A glutamate on a loop of the target, 50S ribosomal protein L21e, stands out at this site: the starting antibody Fv surrounds it with polar heavy-chain side groups. Every structure and outcome here reflects how a structure prediction model sees the interface, and none is a laboratory result.

Target: MIGLSRLIKEYEVGEKVAIKIDPSVHKRRPHRRYQGKIGTIVEKRGRAYVVEISVGRRKVRKIICGREHIRGVS

Starting Fv: VH: EVKLEESGGGLVQPGGSMKLSCAASGFTLSDYTFDWVRQSPEKGLEWVAEIKSKSRGGAIHYAESVKGRFTVSRDDSKSSVYLQMNSLRAEDTGIYYCSGGNFLYWGQGTLVTVSA VL: QVVLTQSPGIMSASPGEKVTITCSASSSVKEIYWFQQKPGTSPKLWIYSTNLLRSGVPARFRGSGSGTSYSLTISRMEAEDAATYYCQQRDKYPITFGGGTKLEIK

The two are predicted to dock like this:
Amino acid sequence: MIGLSRLIKEYEVGEKVAIKIDPSVHKRRPHRRYQGKIGTIVEKRGRAYVVEISVGRRKVRKIICGREHIRGVS
Amino acid sequence: EVKLEESGGGLVQPGGSMKLSCAASGFTLSDYTFDWVRQSPEKGLEWVAEIKSKSRGGAIHYAESVKGRFTVSRDDSKSSVYLQMNSLRAEDTGIYYCSGGNFLYWGQGTLVTVSA
Amino acid sequence: QVVLTQSPGIMSASPGEKVTITCSASSSVKEIYWFQQKPGTSPKLWIYSTNLLRSGVPARFRGSGSGTSYSLTISRMEAEDAATYYCQQRDKYPITFGGGTKLEIK
């Protein structure tokens, strides 16, 4: 069941986040390979966020995630 | 695509006033925190002022050296951030950058010269 | 306020040489950000949150540190790495930058 706080949480551009895929939400779901990765929000696109994530030693990827699939890191 | 462009710089005498503008395009202004940062050869990069995003309450902070003289503001309808500078001093001379998204995006800067 | 002291102020490095730039904080901070700036351009966010490389930053760059002691390391100097590097803390107001380290290629 999706918690209310996750549904209304707003993130700002530049914020550090972790990918935490919600198995009950199919919309704007990132690929499972990114589960648990730490990244930075670089853009807000409507109800989705563009997250910049380091993958491997020399690659950085931008992925699109709904708010349900990310959480703050602090 | 997020773009920031500063304008309004130039030559001004000590004690004068000047208003800088930062035009933001490609995003909803209220979702972003904006900072003014200035740079001079003598002091390098110096943070000047910040206006937080709406989700962070829109809080405003100033460097001590400019508090009471400078005012930062935003106008969402014009997609712009402003820096009103009053009682300018020679030490305020520098290139002024508008930075958005917690320093992720930077404009190209506008030169402010305060000289008699 | 938190004073950030960068060392060295200026340095030269030959191609392929390992480079280390330090940033010392006058009091403990949670993390440090690094910016690269070349003449005539605005600063670019280079490393977020101490050790996370921004998109487009070569993998030869590494950030590390905690508390009051932080560093930026280039494993093998390249000509394009010649620039001025600034550290920044935003843990405590006022937000402060280090004095910069000018890195030159030789």

That glutamate is E12. Beyond it, the target's strands present E15, K16, T40, E52 and V60. Numbering is sequential along each chain. Binder residues are marked heavy-chain or light-chain, and unmarked residues belong to the target. Each mutant is made from the best design so far, called the template.

## Mutant 1: heavy-chain Y32F; light-chain Y48F, S49T, L52F

Heavy-chain Y32 rests on V13. Light-chain Y48 lies against T40 and hydrogen-bonds to E52, light-chain S49 meets K16, and light-chain L52 grazes K16 and I38. According to the prediction, these mutations make the binder far worse at holding the target. No reliable pose emerges. Losing the hydroxyl that engages E52 may contribute, but no mutation is isolated.

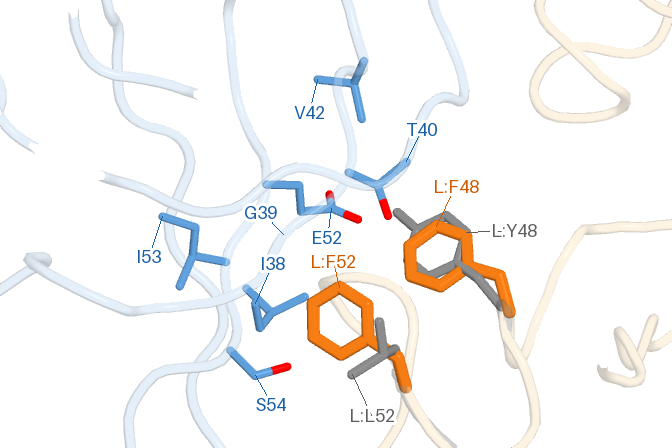
Light-chain Y48F and L52F laid onto the template's pose near I38, T40 and E52, with old side chains gray, new ones orange and target residues blue. Dashes in these pictures mark polar contacts in a single prediction; the text goes by what most predictions agree on, which may be fewer bonds.

## Mutant 2: heavy-chain D31T, T33R, G101V, N102A

Heavy-chain D31 forms a salt bridge with K44, heavy-chain T33 and N102 hydrogen-bond to E12, and heavy-chain G101 skims V13 and G14. For predicted binding, the combination is highly detrimental. The complex cannot be placed with confidence; disrupted bonding around E12 and crowding at the glycine are both plausible causes.

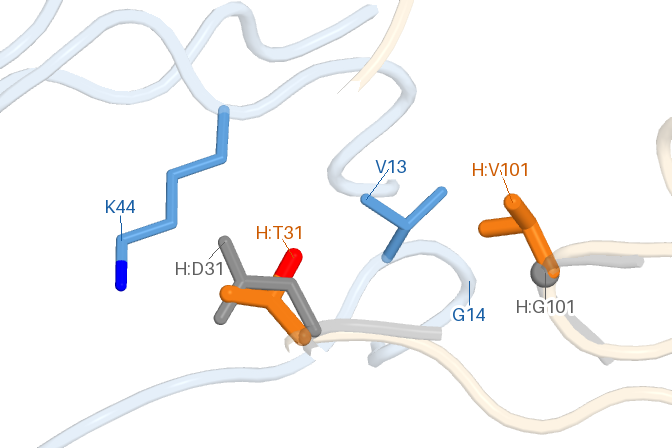
Heavy-chain D31T and G101V laid onto the template's pose beside V13, G14 and K44.

## Mutant 3: heavy-chain G101Y

Here only the glycine beside V13 and G14 changes. Relative to the template, the mutant is predicted to bind far worse, and its pose is uncertain. A ring may not fit here, or CDR-H3 may need a backbone conformation that glycine adopts more easily.

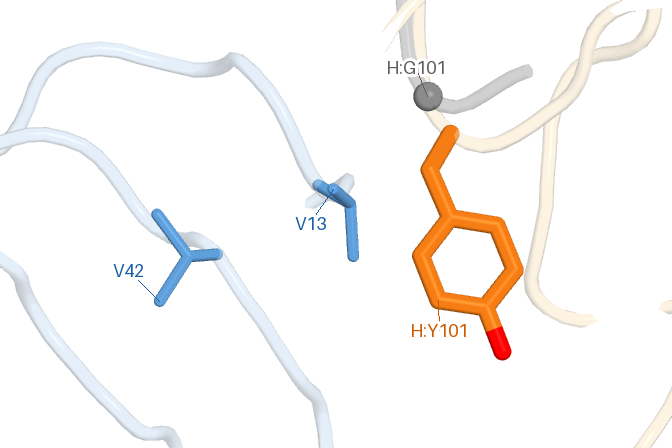
Heavy-chain G101Y with V13 and V42.

## Mutant 4: heavy-chain R56L

The arginine forms salt bridges with E12 and E15, although it also lies near the positive K9. The mutant's computed grip is looser than before. Leucine still touches E12 but cannot pair with either carboxylate, suggesting that a positive charge here is worth its proximity to K9.

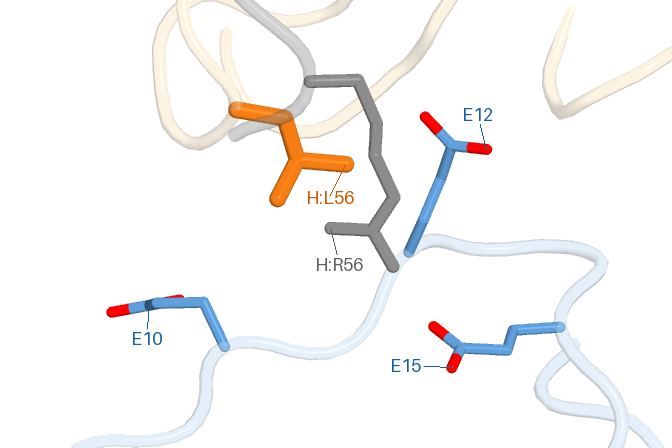
Heavy-chain R56L with E10, E12 and E15.

## Mutant 5: heavy-chain D31H, G101F, Y105R; light-chain L53F

Heavy-chain D31 pairs with K44, heavy-chain G101 borders V13, and heavy-chain Y105 hydrogen-bonds to the V42 backbone. Light-chain L53 brushes S54 and V60. The prediction has this mutant holding the target far less well, with no dependable pose. An aromatic ring replaces the glycine, as in mutant 3, which could be explanation enough.

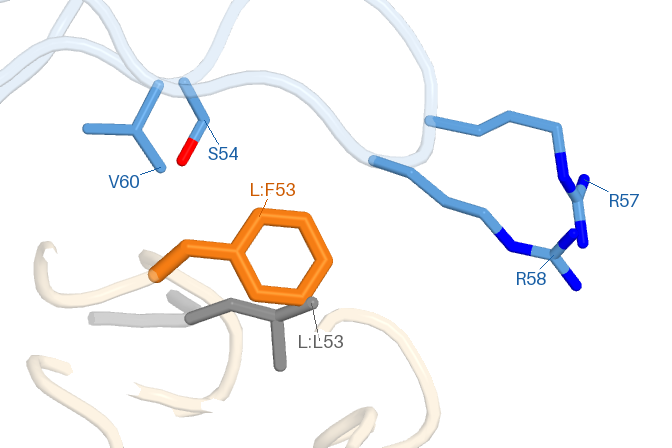
Light-chain L53F with S54, R57, R58 and V60.

## Mutant 6: light-chain S49Y

This CDR-L2 serine sits against K16. As far as modelled binding goes, the mutation is beneficial, and the mutant replaces the starting design as template. Tyrosine lies along E15 and K16 and hydrogen-bonds to the backbone of G14 and K16, while light-chain S55 loses touch with V60. The gain probably comes from a broad ring whose polar tip reaches farther than serine's.

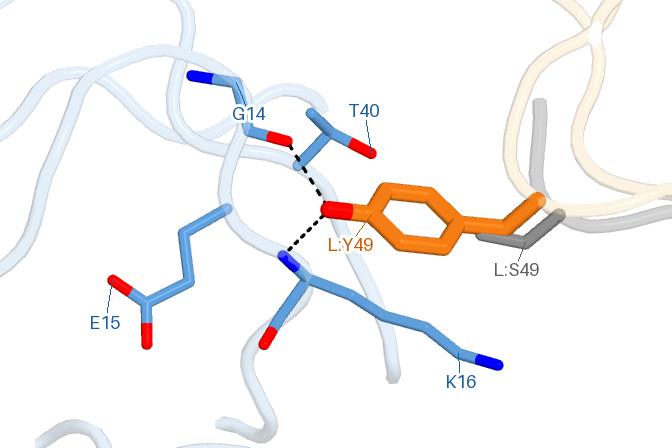
Light-chain S49Y with G14, E15, K16 and T40.

## Mutant 7: light-chain Y49R

Arginine replaces the tyrosine that spans G14 to K16. It is expected to bind worse than the template, so tyrosine stays. Arginine finds the V73 backbone but gives up the earlier hydrogen bonds and brings positive charge close to K16. Length alone seems insufficient, and repulsion probably adds a cost.

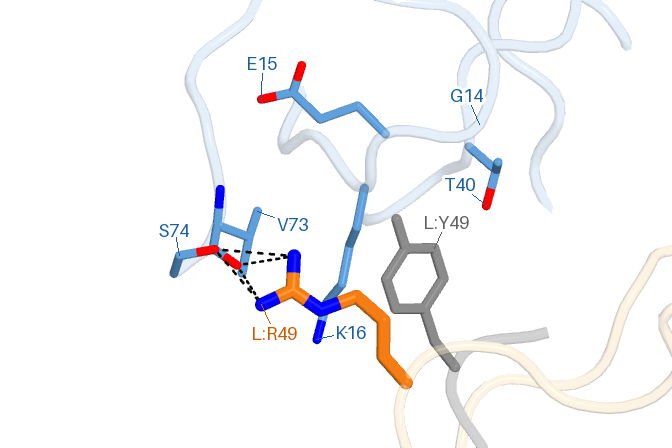
Light-chain Y49R with G14, E15, K16 and V73.

## Mutant 8: light-chain S55Y

This CDR-L2 serine touches E52 and hydrogen-bonds to it through its own backbone. The mutant's predicted grip is tighter than before, and it becomes the template. Tyrosine keeps that bond and extends over V60 and K62, while neighbouring light-chain R54 gains a salt bridge with E52. Covering the valine and the lysine's hydrocarbon stem is a likely benefit, perhaps helped by the new ion pair.

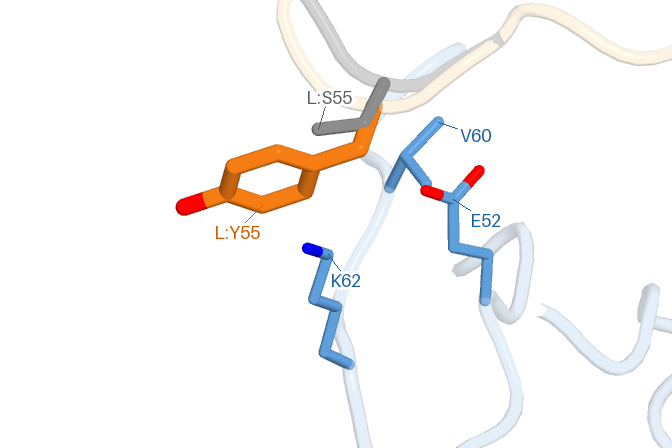
Light-chain S55Y with E52, V60 and K62.

## Mutant 9: heavy-chain D31F, R56K, N102R; light-chain L52M

Heavy-chain D31 pairs with K44, and heavy-chain R56 with E12 and E15. Heavy-chain N102 hydrogen-bonds to E12 and the V13 backbone, while light-chain L52 only skims the surface around I38. According to the prediction, the mutations make the binder better at holding the target, and all pass into the template.

Heavy-chain F31 lies against E10 and K44, and its backbone bonds to that of V13. Heavy-chain K56 keeps the salt bridge to E15, while heavy-chain R102 takes over the one to E12. Light-chain M52 settles on I38. Elsewhere, light-chain Y49 trades its G14 hydrogen bond for one to T40, and light-chain K30 reaches the S74 backbone. Giving E12 and E15 separate cationic partners may help, as may the added packing, but the credit cannot be divided.

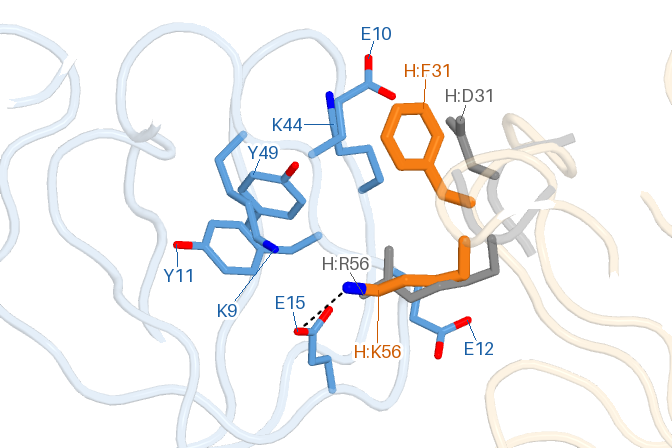
Heavy-chain R56K and D31F with E10, E12, E15 and K44.

## Mutant 10: heavy-chain Y32R

This CDR-H1 tyrosine rests on V13. Relative to the template, the mutant is predicted to bind far worse, and no trustworthy pose results. A flexible, charged side chain is presumably a poor substitute for a ring against valine.

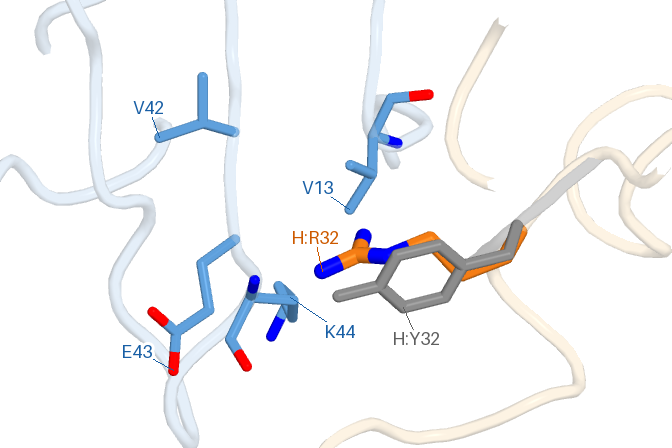
Heavy-chain Y32R laid onto the template's pose near V13, V42 and K44.

## Mutant 11: heavy-chain Y32S; light-chain Y48D, Y49R, Y55V

Each mutation removes a tyrosine: heavy-chain Y32 from V13, light-chain Y48 from T40 and E52, light-chain Y49 from K16 and T40, and light-chain Y55 from E52, V60 and K62. The modelled grip is looser than before, and the pose shifts. Light-chain D48 gains a salt bridge with K16, but heavy-chain S32 and light-chain R49 hardly reach the target, and light-chain V55 lacks the backbone bond to E52. The new ion pair apparently cannot repay these losses.

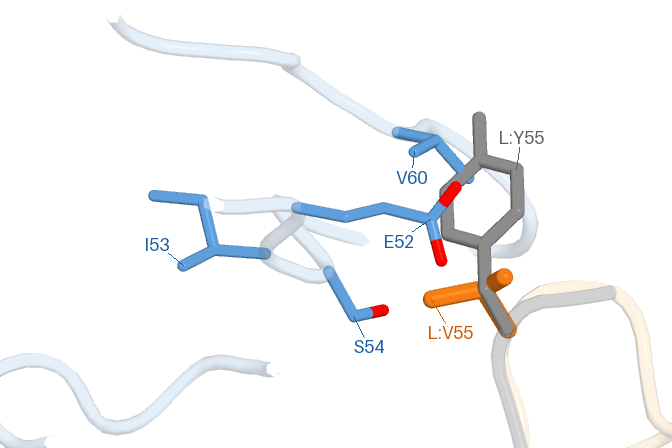
Light-chain Y55V near E52, S54 and V60, with the template laid onto the new pose.

## Mutant 12: heavy-chain Y105L; light-chain M52N, L53S, R54N

Heavy-chain Y105 bonds to the V42 backbone. Light-chain M52 covers I38, light-chain L53 grazes E52 and V60, and light-chain R54 pairs with E52. In the prediction, this mutant is far worse at holding the target. Without a credible pose, the hydrogen bond, the nonpolar contact and the salt bridge all remain candidates for what matters.

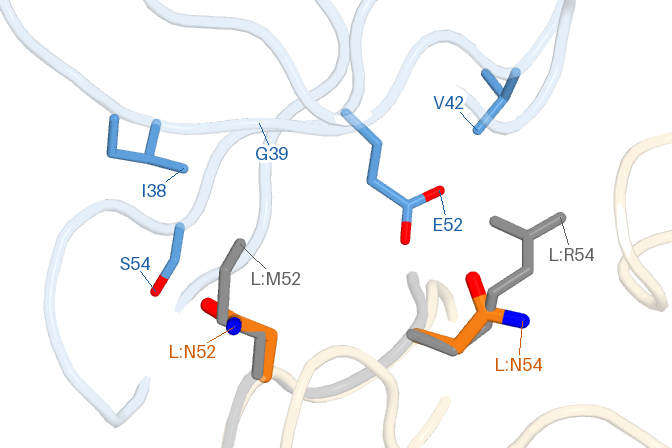
Light-chain M52N and R54N laid onto the template's pose near I38 and E52.

## Mutant 13: light-chain I32V

This CDR-L1 isoleucine has no persistent contact with the target. For predicted binding the mutation is neutral, and the template is unchanged. Valine makes no lasting contact either, so the interface probably does not register the missing carbon.

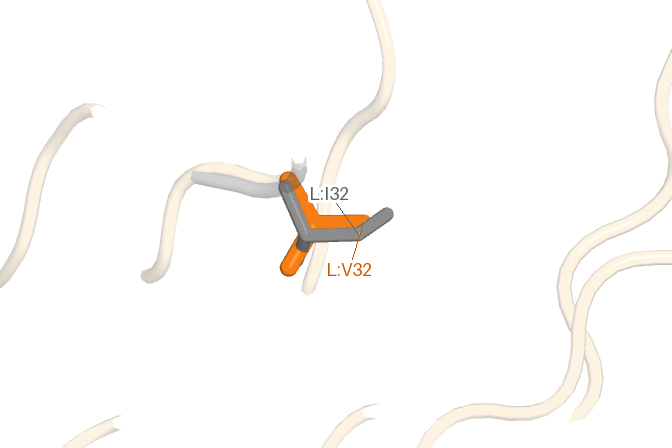
Light-chain I32V, with no target residue close enough to draw.

## Mutant 14: light-chain Y93L

This CDR-L3 tyrosine also lacks a steady partner on the target. The mutant is expected to bind about as well as the template, and is not carried forward. Leucine likewise stays clear, suggesting that a tyrosine's value depends on what it faces.

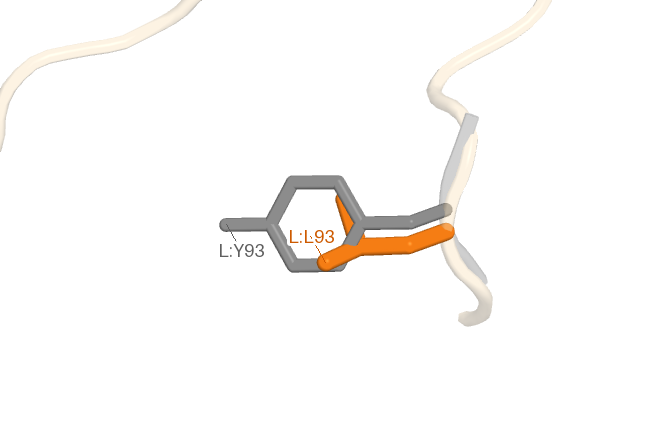
Light-chain Y93L, with no target residue within drawing range.

## Mutant 15: heavy-chain S53N, K56R; light-chain L53F, R54I

Heavy-chain S53 hydrogen-bonds to E12, and heavy-chain K56 pairs with E15. Light-chain L53 brushes E52 and V60, and light-chain R54 pairs with E52. The computed grip is far looser than before. Heavy-chain R56 bridges E12 and E15, and light-chain F53 meets R58 and V60, yet heavy-chain N53 scarcely touches E12 and light-chain I54 all but leaves E52. Light-chain Y49 also loses its bond to T40. The polar losses plausibly outweigh the gains.

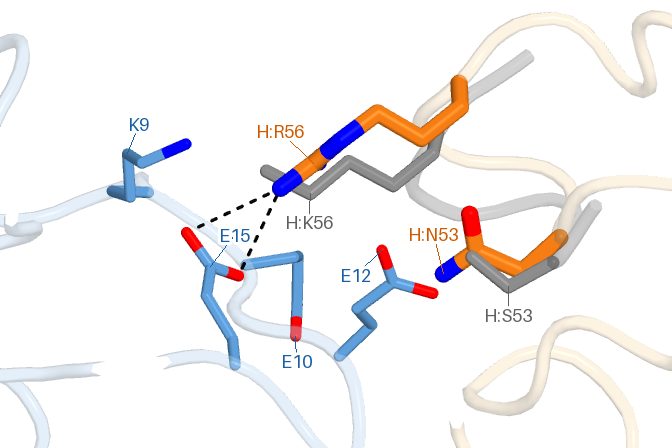
Heavy-chain K56R and S53N with K9, E10, E12 and E15.

## Mutant 16: heavy-chain Y32F; light-chain M52F, R54Y, Y55P

Heavy-chain Y32 contacts V13, light-chain M52 contacts I38, and light-chain R54 and Y55 both engage E52. As far as modelled binding goes, the set is strongly detrimental. In a shifted pose, heavy-chain F32 stays on V13 and light-chain F52 moves to K16. Light-chain Y54 hydrogen-bonds to E52, but the salt bridge is gone, as is the bond from light-chain Y48. Light-chain P55 has no backbone NH to donate. Weakened recognition of E52 is a reasonable, though unproven, explanation.

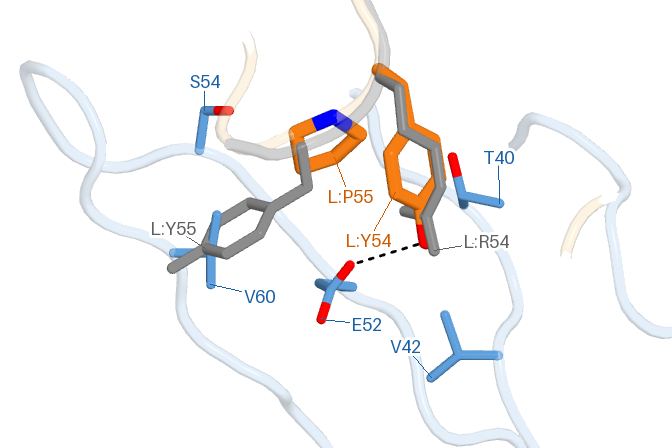
Light-chain Y55P and R54Y near T40, E52 and V60, with the template laid onto the new pose.

## The resulting design

Mutant 9 is the best overall, carrying heavy-chain D31F, R56K and N102R with light-chain S49Y, L52M and S55Y. It is predicted to bind far better than the starting Fv, with moderate confidence in the modelled interface.

Final Fv: VH: EVKLEESGGGLVQPGGSMKLSCAASGFTLSFYTFDWVRQSPEKGLEWVAEIKSKSKGGAIHYAESVKGRFTVSRDDSKSSVYLQMNSLRAEDTGIYYCSGGRFLYWGQGTLVTVSA VL: QVVLTQSPGIMSASPGEKVTITCSASSSVKEIYWFQQKPGTSPKLWIYYTNMLRYGVPARFRGSGSGTSYSLTISRMEAEDAATYYCQQRDKYPITFGGGTKLEIK

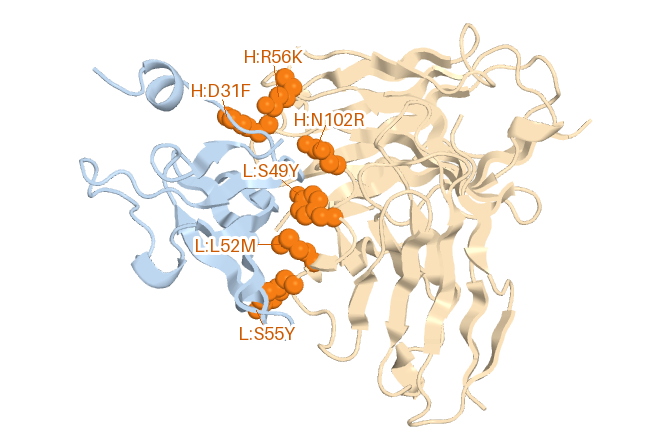
The whole final complex, with the target pale blue, the binder pale orange and side chains that differ from the start as orange spheres.

The predictions favor a binder that meets the target's carboxylates with cations and hydrogen-bond donors. Around E12 and E15, this means positive side chains at heavy-chain 56 and 102 and small hydroxyl-bearing ones at heavy-chain 33 and 53. At E52, it means light-chain Y48, light-chain R54 and an available backbone NH at light-chain 55. Of these, only the charge at heavy-chain 56 is tested alone; the rest are inferred from contacts and combined mutations.

Single mutations support tyrosine at heavy-chain 32 against V13, at light-chain 49 beside K16, and at light-chain 55 over V60 and K62. With less certainty, the predictions also favor nonpolar side chains at heavy-chain 31 and light-chain 52, and heavy-chain Y105 at the V42 backbone. They disfavor bulk in place of heavy-chain G101, arginine at heavy-chain 32 or light-chain 49, and combinations that leave E12 or E52 short of polar partners.